# Editing a minibinder against a metal dependent phosphohydrolase

A loop tryptophan, set among lysines, arginines and glutamates, marks this site on a metal dependent phosphohydrolase from Eubacteriales. All structures and binding outcomes here are computed estimates, and none has been measured.

Target sequence: MERFNYILNDEKYIDYLKRNKKFEENRRFCRHNLEHFLDVARIAQEINLEENLGFKKEIIYTTAILHDIGKSFQYENGTPHEIASWEIAKEILENYNFNEEEIELIEQGVLGHRNKLSDGFSLLIYRADKLSRLCISCNAIDECKWSNEKKNFKIYY

Starting minibinder, 85 residues: QTEEEKELKKIFKKMLPYFDEEELEYFKKNGFDEDIMKFLKIQYKYFAKENGLSSFSDFYDDEILKEFSKHFKREFEDFYEDNYQ

Predicted complex (target, then binder):
Amino acid sequence: MERFNYILNDEKYIDYLKRNKKFEENRRFCRHNLEHFLDVARIAQEINLEENLGFKKEIIYTTAILHDIGKSFQYENGTPHEIASWEIAKEILENYNFNEEEIELIEQGVLGHRNKLSDGFSLLIYRADKLSRLCISCNAIDECKWSNEKKNFKIYY
Amino acid sequence: QTEEEKELKKIFKKMLPYFDEEELEYFKKNGFDEDIMKFLKIQYKYFAKENGLSSFSDFYDDEILKEFSKHFKREFEDFYEDNYQ
């Protein structure tokens, strides 16, 4: 978890978090802040342990805090946020001694987190992201585009 | 309403056959407001750039319109998590 904590204190990472916060200042729906990212990480790690998937905790947590880090660019110029997030992630990850296999997993997790037809690590991040939603307390539930099947009215993790 | 906005509305109307009933009901209930226009403009510019398109009339082609509609639907679901404040 050492590298994960270095990323949390990385100056570029913090600046991108602040950028997300600025673009979400007036958002009524789900926000893409550090609290959300940590919910995804904890849920993914719980699934990983319960199902014996064998992924490293540090890789799960690192992927979770990076998976939506580029959301501000989607708001600004329409770049799909998983693409923008991966470009940012590449820049940050090169400084923290992740090996080639670890980078490939994080890439799969970040780029694939919107794909319900994915498998392996990407599917783990997708599932955790969907399960992290707190639709039961959402003030904008009636205006939300998501079908009731995508909305999360129960807490499993 | 600008000429750009008129053209974007034409493109949006051509996209409607590619929406499912839930999506159509949303637009019927909520209409086509300034936030949806802003969102559509952003998606149009992104998609046009990525596909080397330069004209609104490029989006009248069935294949381009179908692919843009798929892109729009995917991003719209995500956008409306973002946009009701």

Edits always refer to the binder.

## 1. I42Y+Y84W

Problem: The starting design has no reliable pose, so its contacts are unknown. What do larger aromatics in helix 3 and the tail loop do?

Solution: The design ranks worse and is dropped. It also lacks a reliable pose, so contacts offer no explanation.

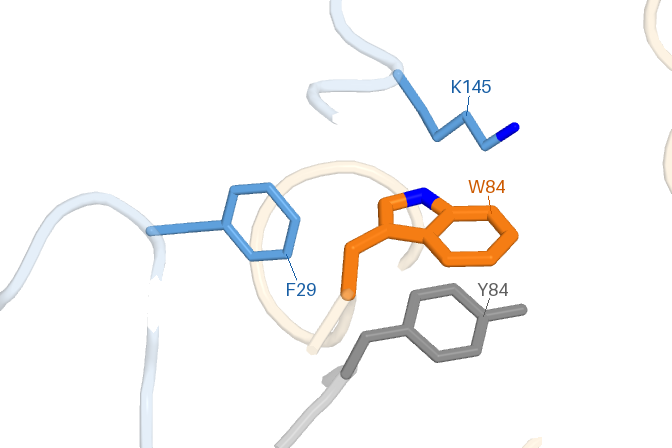
Y84W near target F29 and K145 (blue), old side chain gray and new orange, with the old binder overlaid on the new pose. Here and below, any dashes link polar atoms that lie close in one sampled model; the description keeps to bonds found in a majority of the models.

## 2. Y46L+R74Y+Y84R

Problem: With the old contacts still unknown, what comes of editing helix 3, helix 5 and the tail together?

Solution: Predicted binding is weaker, and the start remains the running best. No dependable interface emerges to suggest why.

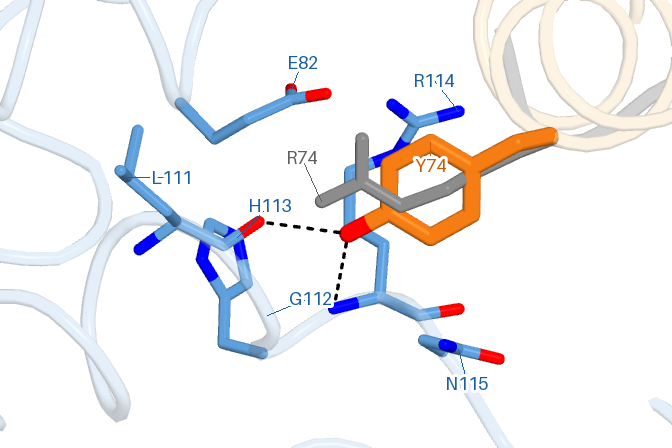
R74Y near target E82 and R114, with the old binder overlaid on the new pose.

## 3. I42L+R74Y+E75M

Problem: What if R74Y instead comes with a neighboring methionine and a leucine in helix 3?

Solution: This ranks better and becomes the running best. A credible pose appears: binder Y74 hydrogen-bonds to and lies against target E82 and R114, binder M75 meets target Q74 and P80, and binder L42 touches target N77. Uncharged side chains may pack better here, though no edit earns sole credit.

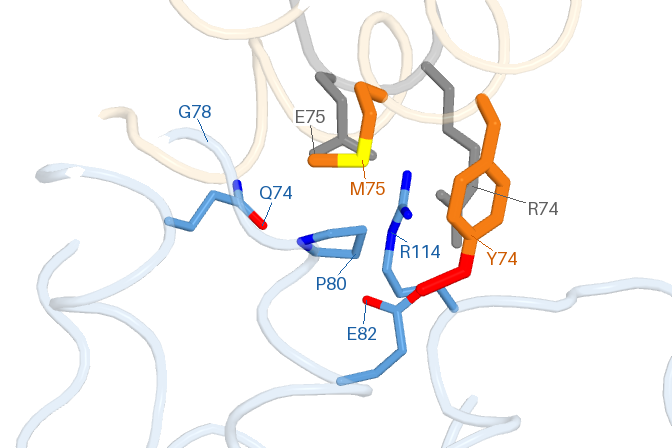
R74Y+E75M with target Q74, P80, E82 and R114.

## 4. E22Q+Y84M

Problem: Binder E22, in helix 2, sits near the like-charged target E149, while binder Y84 rests on target F29. Does replacing them matter?

Solution: Predicted binding is about the same, and neither edit is kept. Binder Q22 has no lasting contact, M84 meets target K145, and binder Q85 takes over target F29, perhaps compensating.

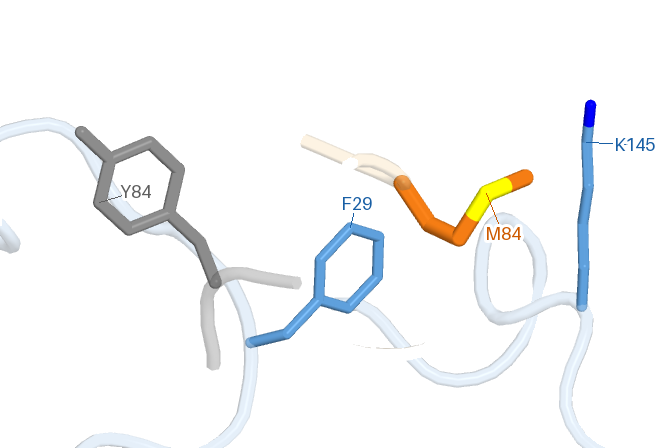
Y84M near target F29 and K145, with the old binder overlaid on the new pose.

## 5. L42Q+D82E

Problem: Binder L42 touches target N77; binder D82, in helix 5, salt-bridges target K71 and touches Y75. How do an amide and a longer acid fare?

Solution: Predicted affinity decreases, so both are dropped. The pose becomes uncertain, leaving the cause unclear.

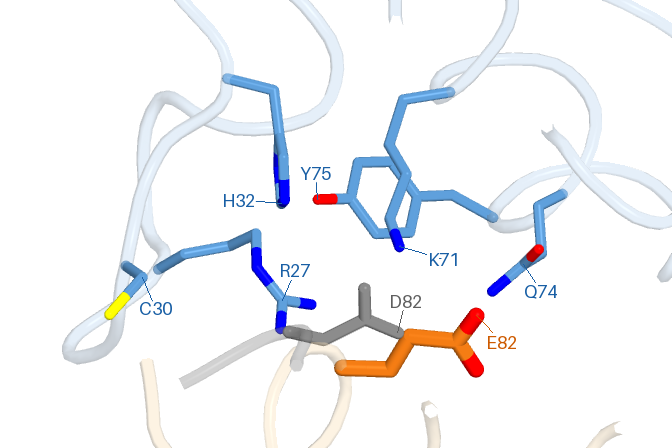
D82E near target R27, K71 and Y75, with the variant overlaid on the earlier pose.

## 6. Y74F+M75F+N83D

Problem: Binder Y74 bonds to target E82 and R114, binder M75 covers target Q74 and P80, and tail residue N83 grazes target K145. What do two phenylalanines and an aspartate do?

Solution: The design ranks far worse and is discarded. It has no trustworthy pose. Losing the tyrosine hydroxyl may contribute, but that edit is not isolated.

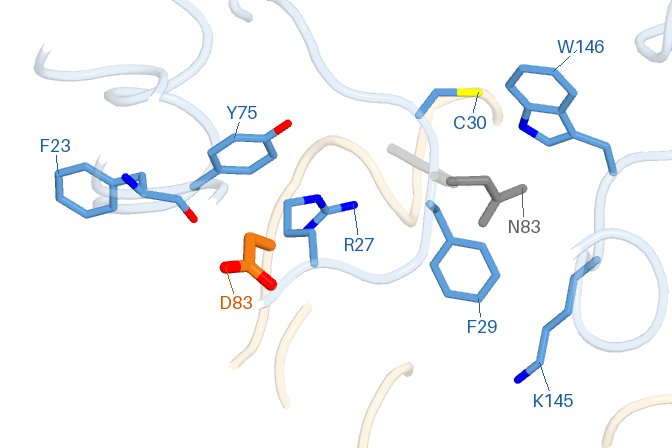
N83D near target F29, K145 and W146, with the variant overlaid on the earlier pose.

## 7. I36F+K73E

Problem: Binder I36 in helix 3 and K73 in helix 5 make no consistent target contact. What follows from changing them?

Solution: The ranking hardly moves, and the running best stands. Neither new residue engages the target, while binder E77 trades a backbone hydrogen bond with target K150 for a salt bridge with K130, possibly an even exchange.

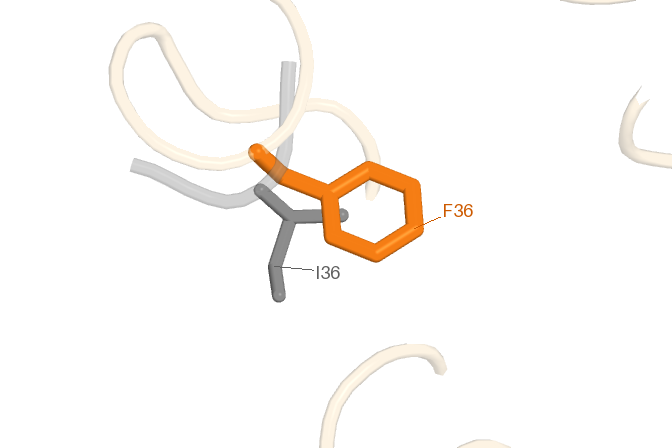
I36F, with no target residue close enough to draw.

## 8. D62E+Y80E

Problem: In helix 5, binder D62 has no regular target partner, while Y80 leans on target K145 and W146. What if both become glutamate?

Solution: The pair is predicted to improve binding and is carried forward. The pose shifts, and binder E80 salt-bridges target R27, hydrogen-bonds to W146 and touches F29. An acid plausibly suits this basic neighborhood, although D62E may contribute.

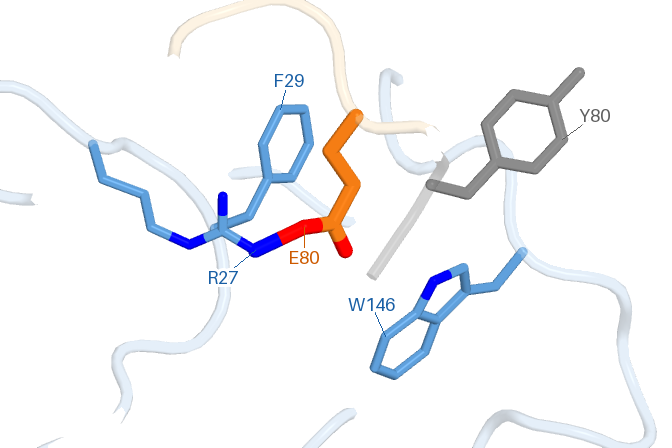
Y80E near target R27, F29 and W146, with the old binder overlaid on the new pose.

## 9. I36F+K45R+S54T

Problem: Binder I36 and K45 in helix 3, and S54 in a loop, all lack persistent target contacts. How does this combination fare?

Solution: Predicted binding is far stronger, making this the running best. The new residues still lack such contacts, but the pose shifts: binder D78 gains hydrogen bonds to target Q74 and H81, and binder E80 now holds target W146 through a backbone hydrogen bond. The effect is probably indirect, perhaps through the binder's own packing.

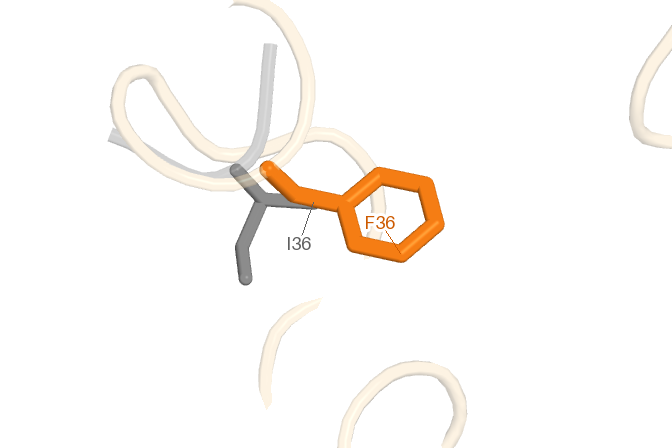
I36F, with no target residue near enough to show.

## 10. Y74I+E80G+Y84R

Problem: Binder Y74 engages target E82 and R114, while binder E80 and Y84 meet target W146 and K145, respectively. What happens when all three change?

Solution: Predicted affinity decreases sharply, and the edits are dropped. Binder I74 keeps only a backbone hydrogen bond to target R114, binder G80 merely brushes target K145, and binder R84 disengages. Lost packing and glycine's flexibility may both matter.

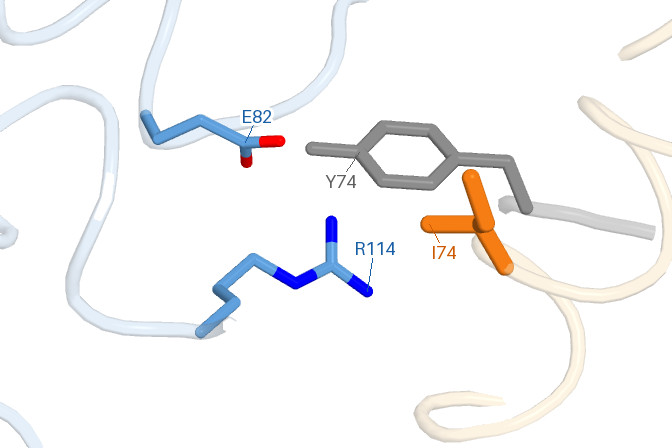
Y74I with target E82 and R114.

## 11. Y74R+D78E

Problem: Binder Y74 lies against target E82 and R114. A helical turn away, binder D78 salt-bridges target R114 and hydrogen-bonds to Q74 and H81. How do arginine and a longer acid compare?

Solution: They are predicted to bind far worse and are not kept. Binder R74 salt-bridges target E82 but sits near the positive R114; binder E78 retains its partners and adds target K71. Repulsion and lost ring packing may outweigh the new salt bridges.

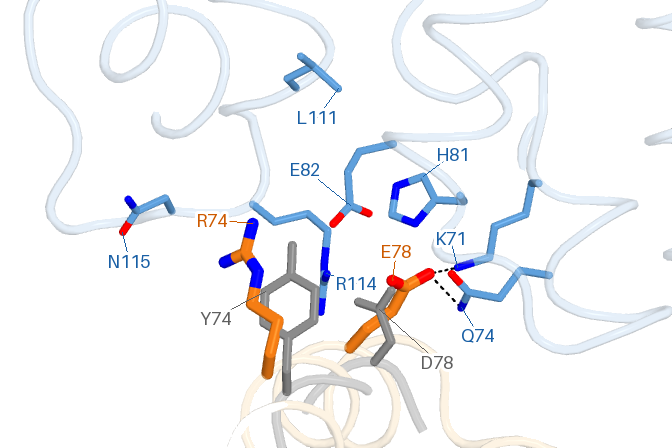
Y74R+D78E with target K71, Q74, H81, E82 and R114.

## 12. L42Q+E80A

Problem: Binder L42 rests on target N77, and binder E80 has its backbone bond with target W146. What do glutamine and alanine bring?

Solution: This ranks far worse, leaving the running best in place. Binder Q42 adds hydrogen bonds to the backbone of target Y75 and E76, but binder A80 and E81 lose their backbone bonds with target W146. Loosening that loop may cost more than glutamine gains.

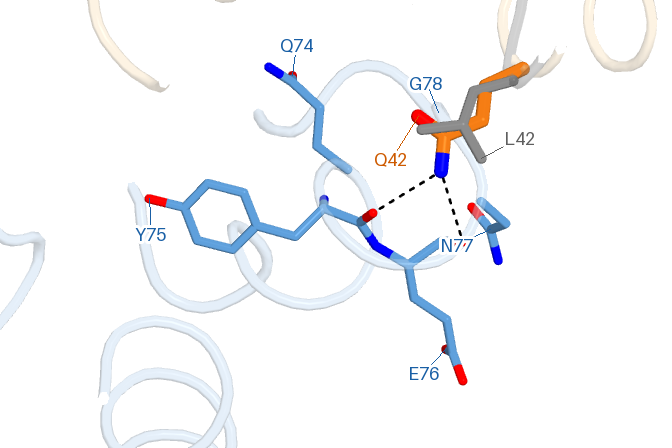
L42Q with target Y75, E76, N77 and G78.

## 13. F27Y+S57K+E80L

Problem: Binder F27 in helix 2 and S57 in helix 4 have no stable target contacts, whereas E80 bonds to target W146. What does replacing them do?

Solution: Predicted binding is much weaker, so the edits are discarded. Binder L80 only skims target W146, and binder E81 and N83 lose hydrogen bonds to the same loop. This again suggests that glutamate helps position the binder's end.

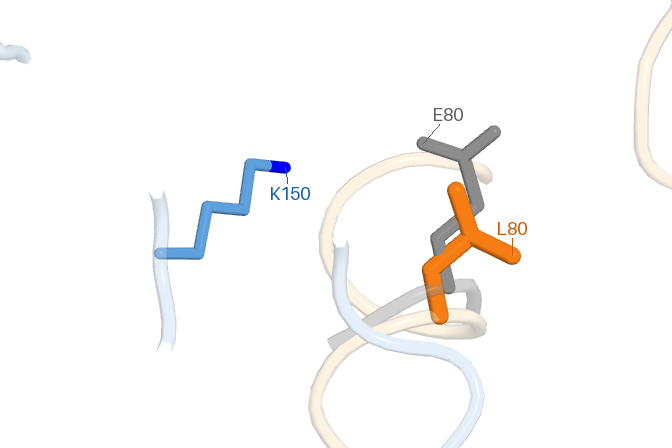
E80L with target K150.

## 14. L42Y+D78S+N83R

Problem: Binder L42 touches target N77, binder D78 links target Q74, H81 and R114, and binder N83 meets target F29, C144 and K145. What if the middle one shrinks and the others grow?

Solution: The design ranks far worse and is set aside. Its pose is unreliable; losing the acid beside target R114 is one possible cause.

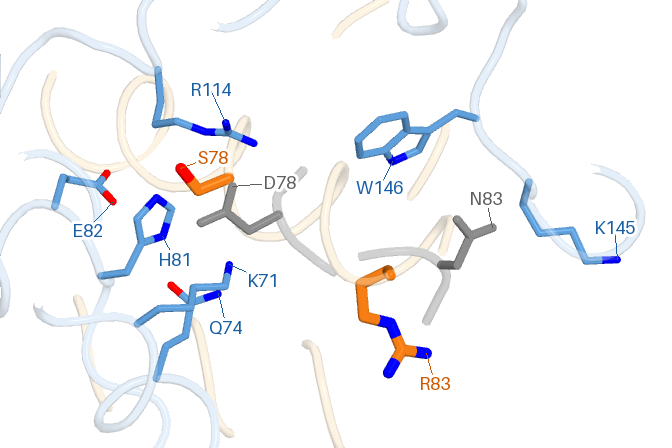
D78S+N83R with target Q74, H81, R114, K145 and W146.

## 15. M75T+D78E

Problem: Binder M75 covers target Q74 and P80, beside binder D78's bonds to target Q74, H81 and R114. How do threonine and glutamate fare?

Solution: They are predicted to impair binding greatly and are dropped. No convincing pose remains. Threonine may be too short or glutamate too long, but neither is tested alone.

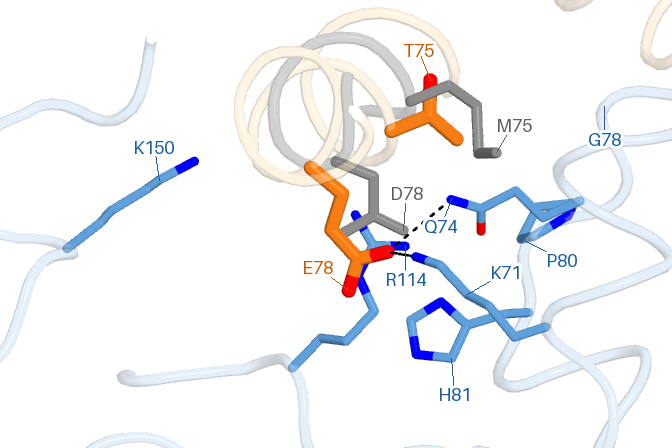
M75T+D78E near target Q74, P80, H81 and R114, with the variant overlaid on the earlier pose.

## What this target wants

Design 9 is the overall best, ranking far better than the start with a confidently predicted interface. It carries I36F+I42L+K45R+S54T+D62E+R74Y+E75M+Y80E.

Final sequence: QTEEEKELKKIFKKMLPYFDEEELEYFKKNGFDEDFMKFLKLQYRYFAKENGLTSFSDFYDEEILKEFSKHFKYMFEDFEEDNYQ

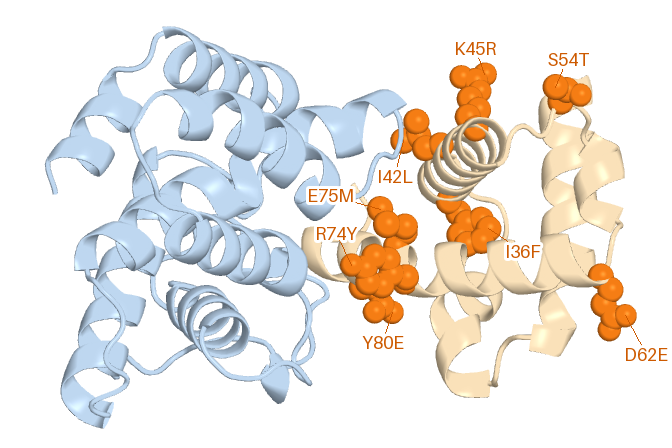
The final complex, target pale blue and binder pale orange, with side chains that differ from the start as orange spheres.

The predictions favor a helix 5 that combines packing with acids: tyrosine at 74 against target E82 and R114, methionine at 75 over target Q74 and P80, and aspartate at 78 among target Q74, H81 and R114. Binder E80 and E81 form backbone hydrogen bonds with target W146. Binder E81 also salt-bridges target K130 and R133, as binder D82 does target K71.

On the flanks, binder L42 and Y46 lay nonpolar surface along target N77 to P80, and the binder's tail meets target F29, C144 and K145. Positions outside the interface can also matter.

The predictions disfavor replacing binder Y74 or M75, resizing D78, putting glutamine at 42, or swapping E80 for glycine, alanine or leucine. Each of these comes with other edits, so its individual cost remains an inference.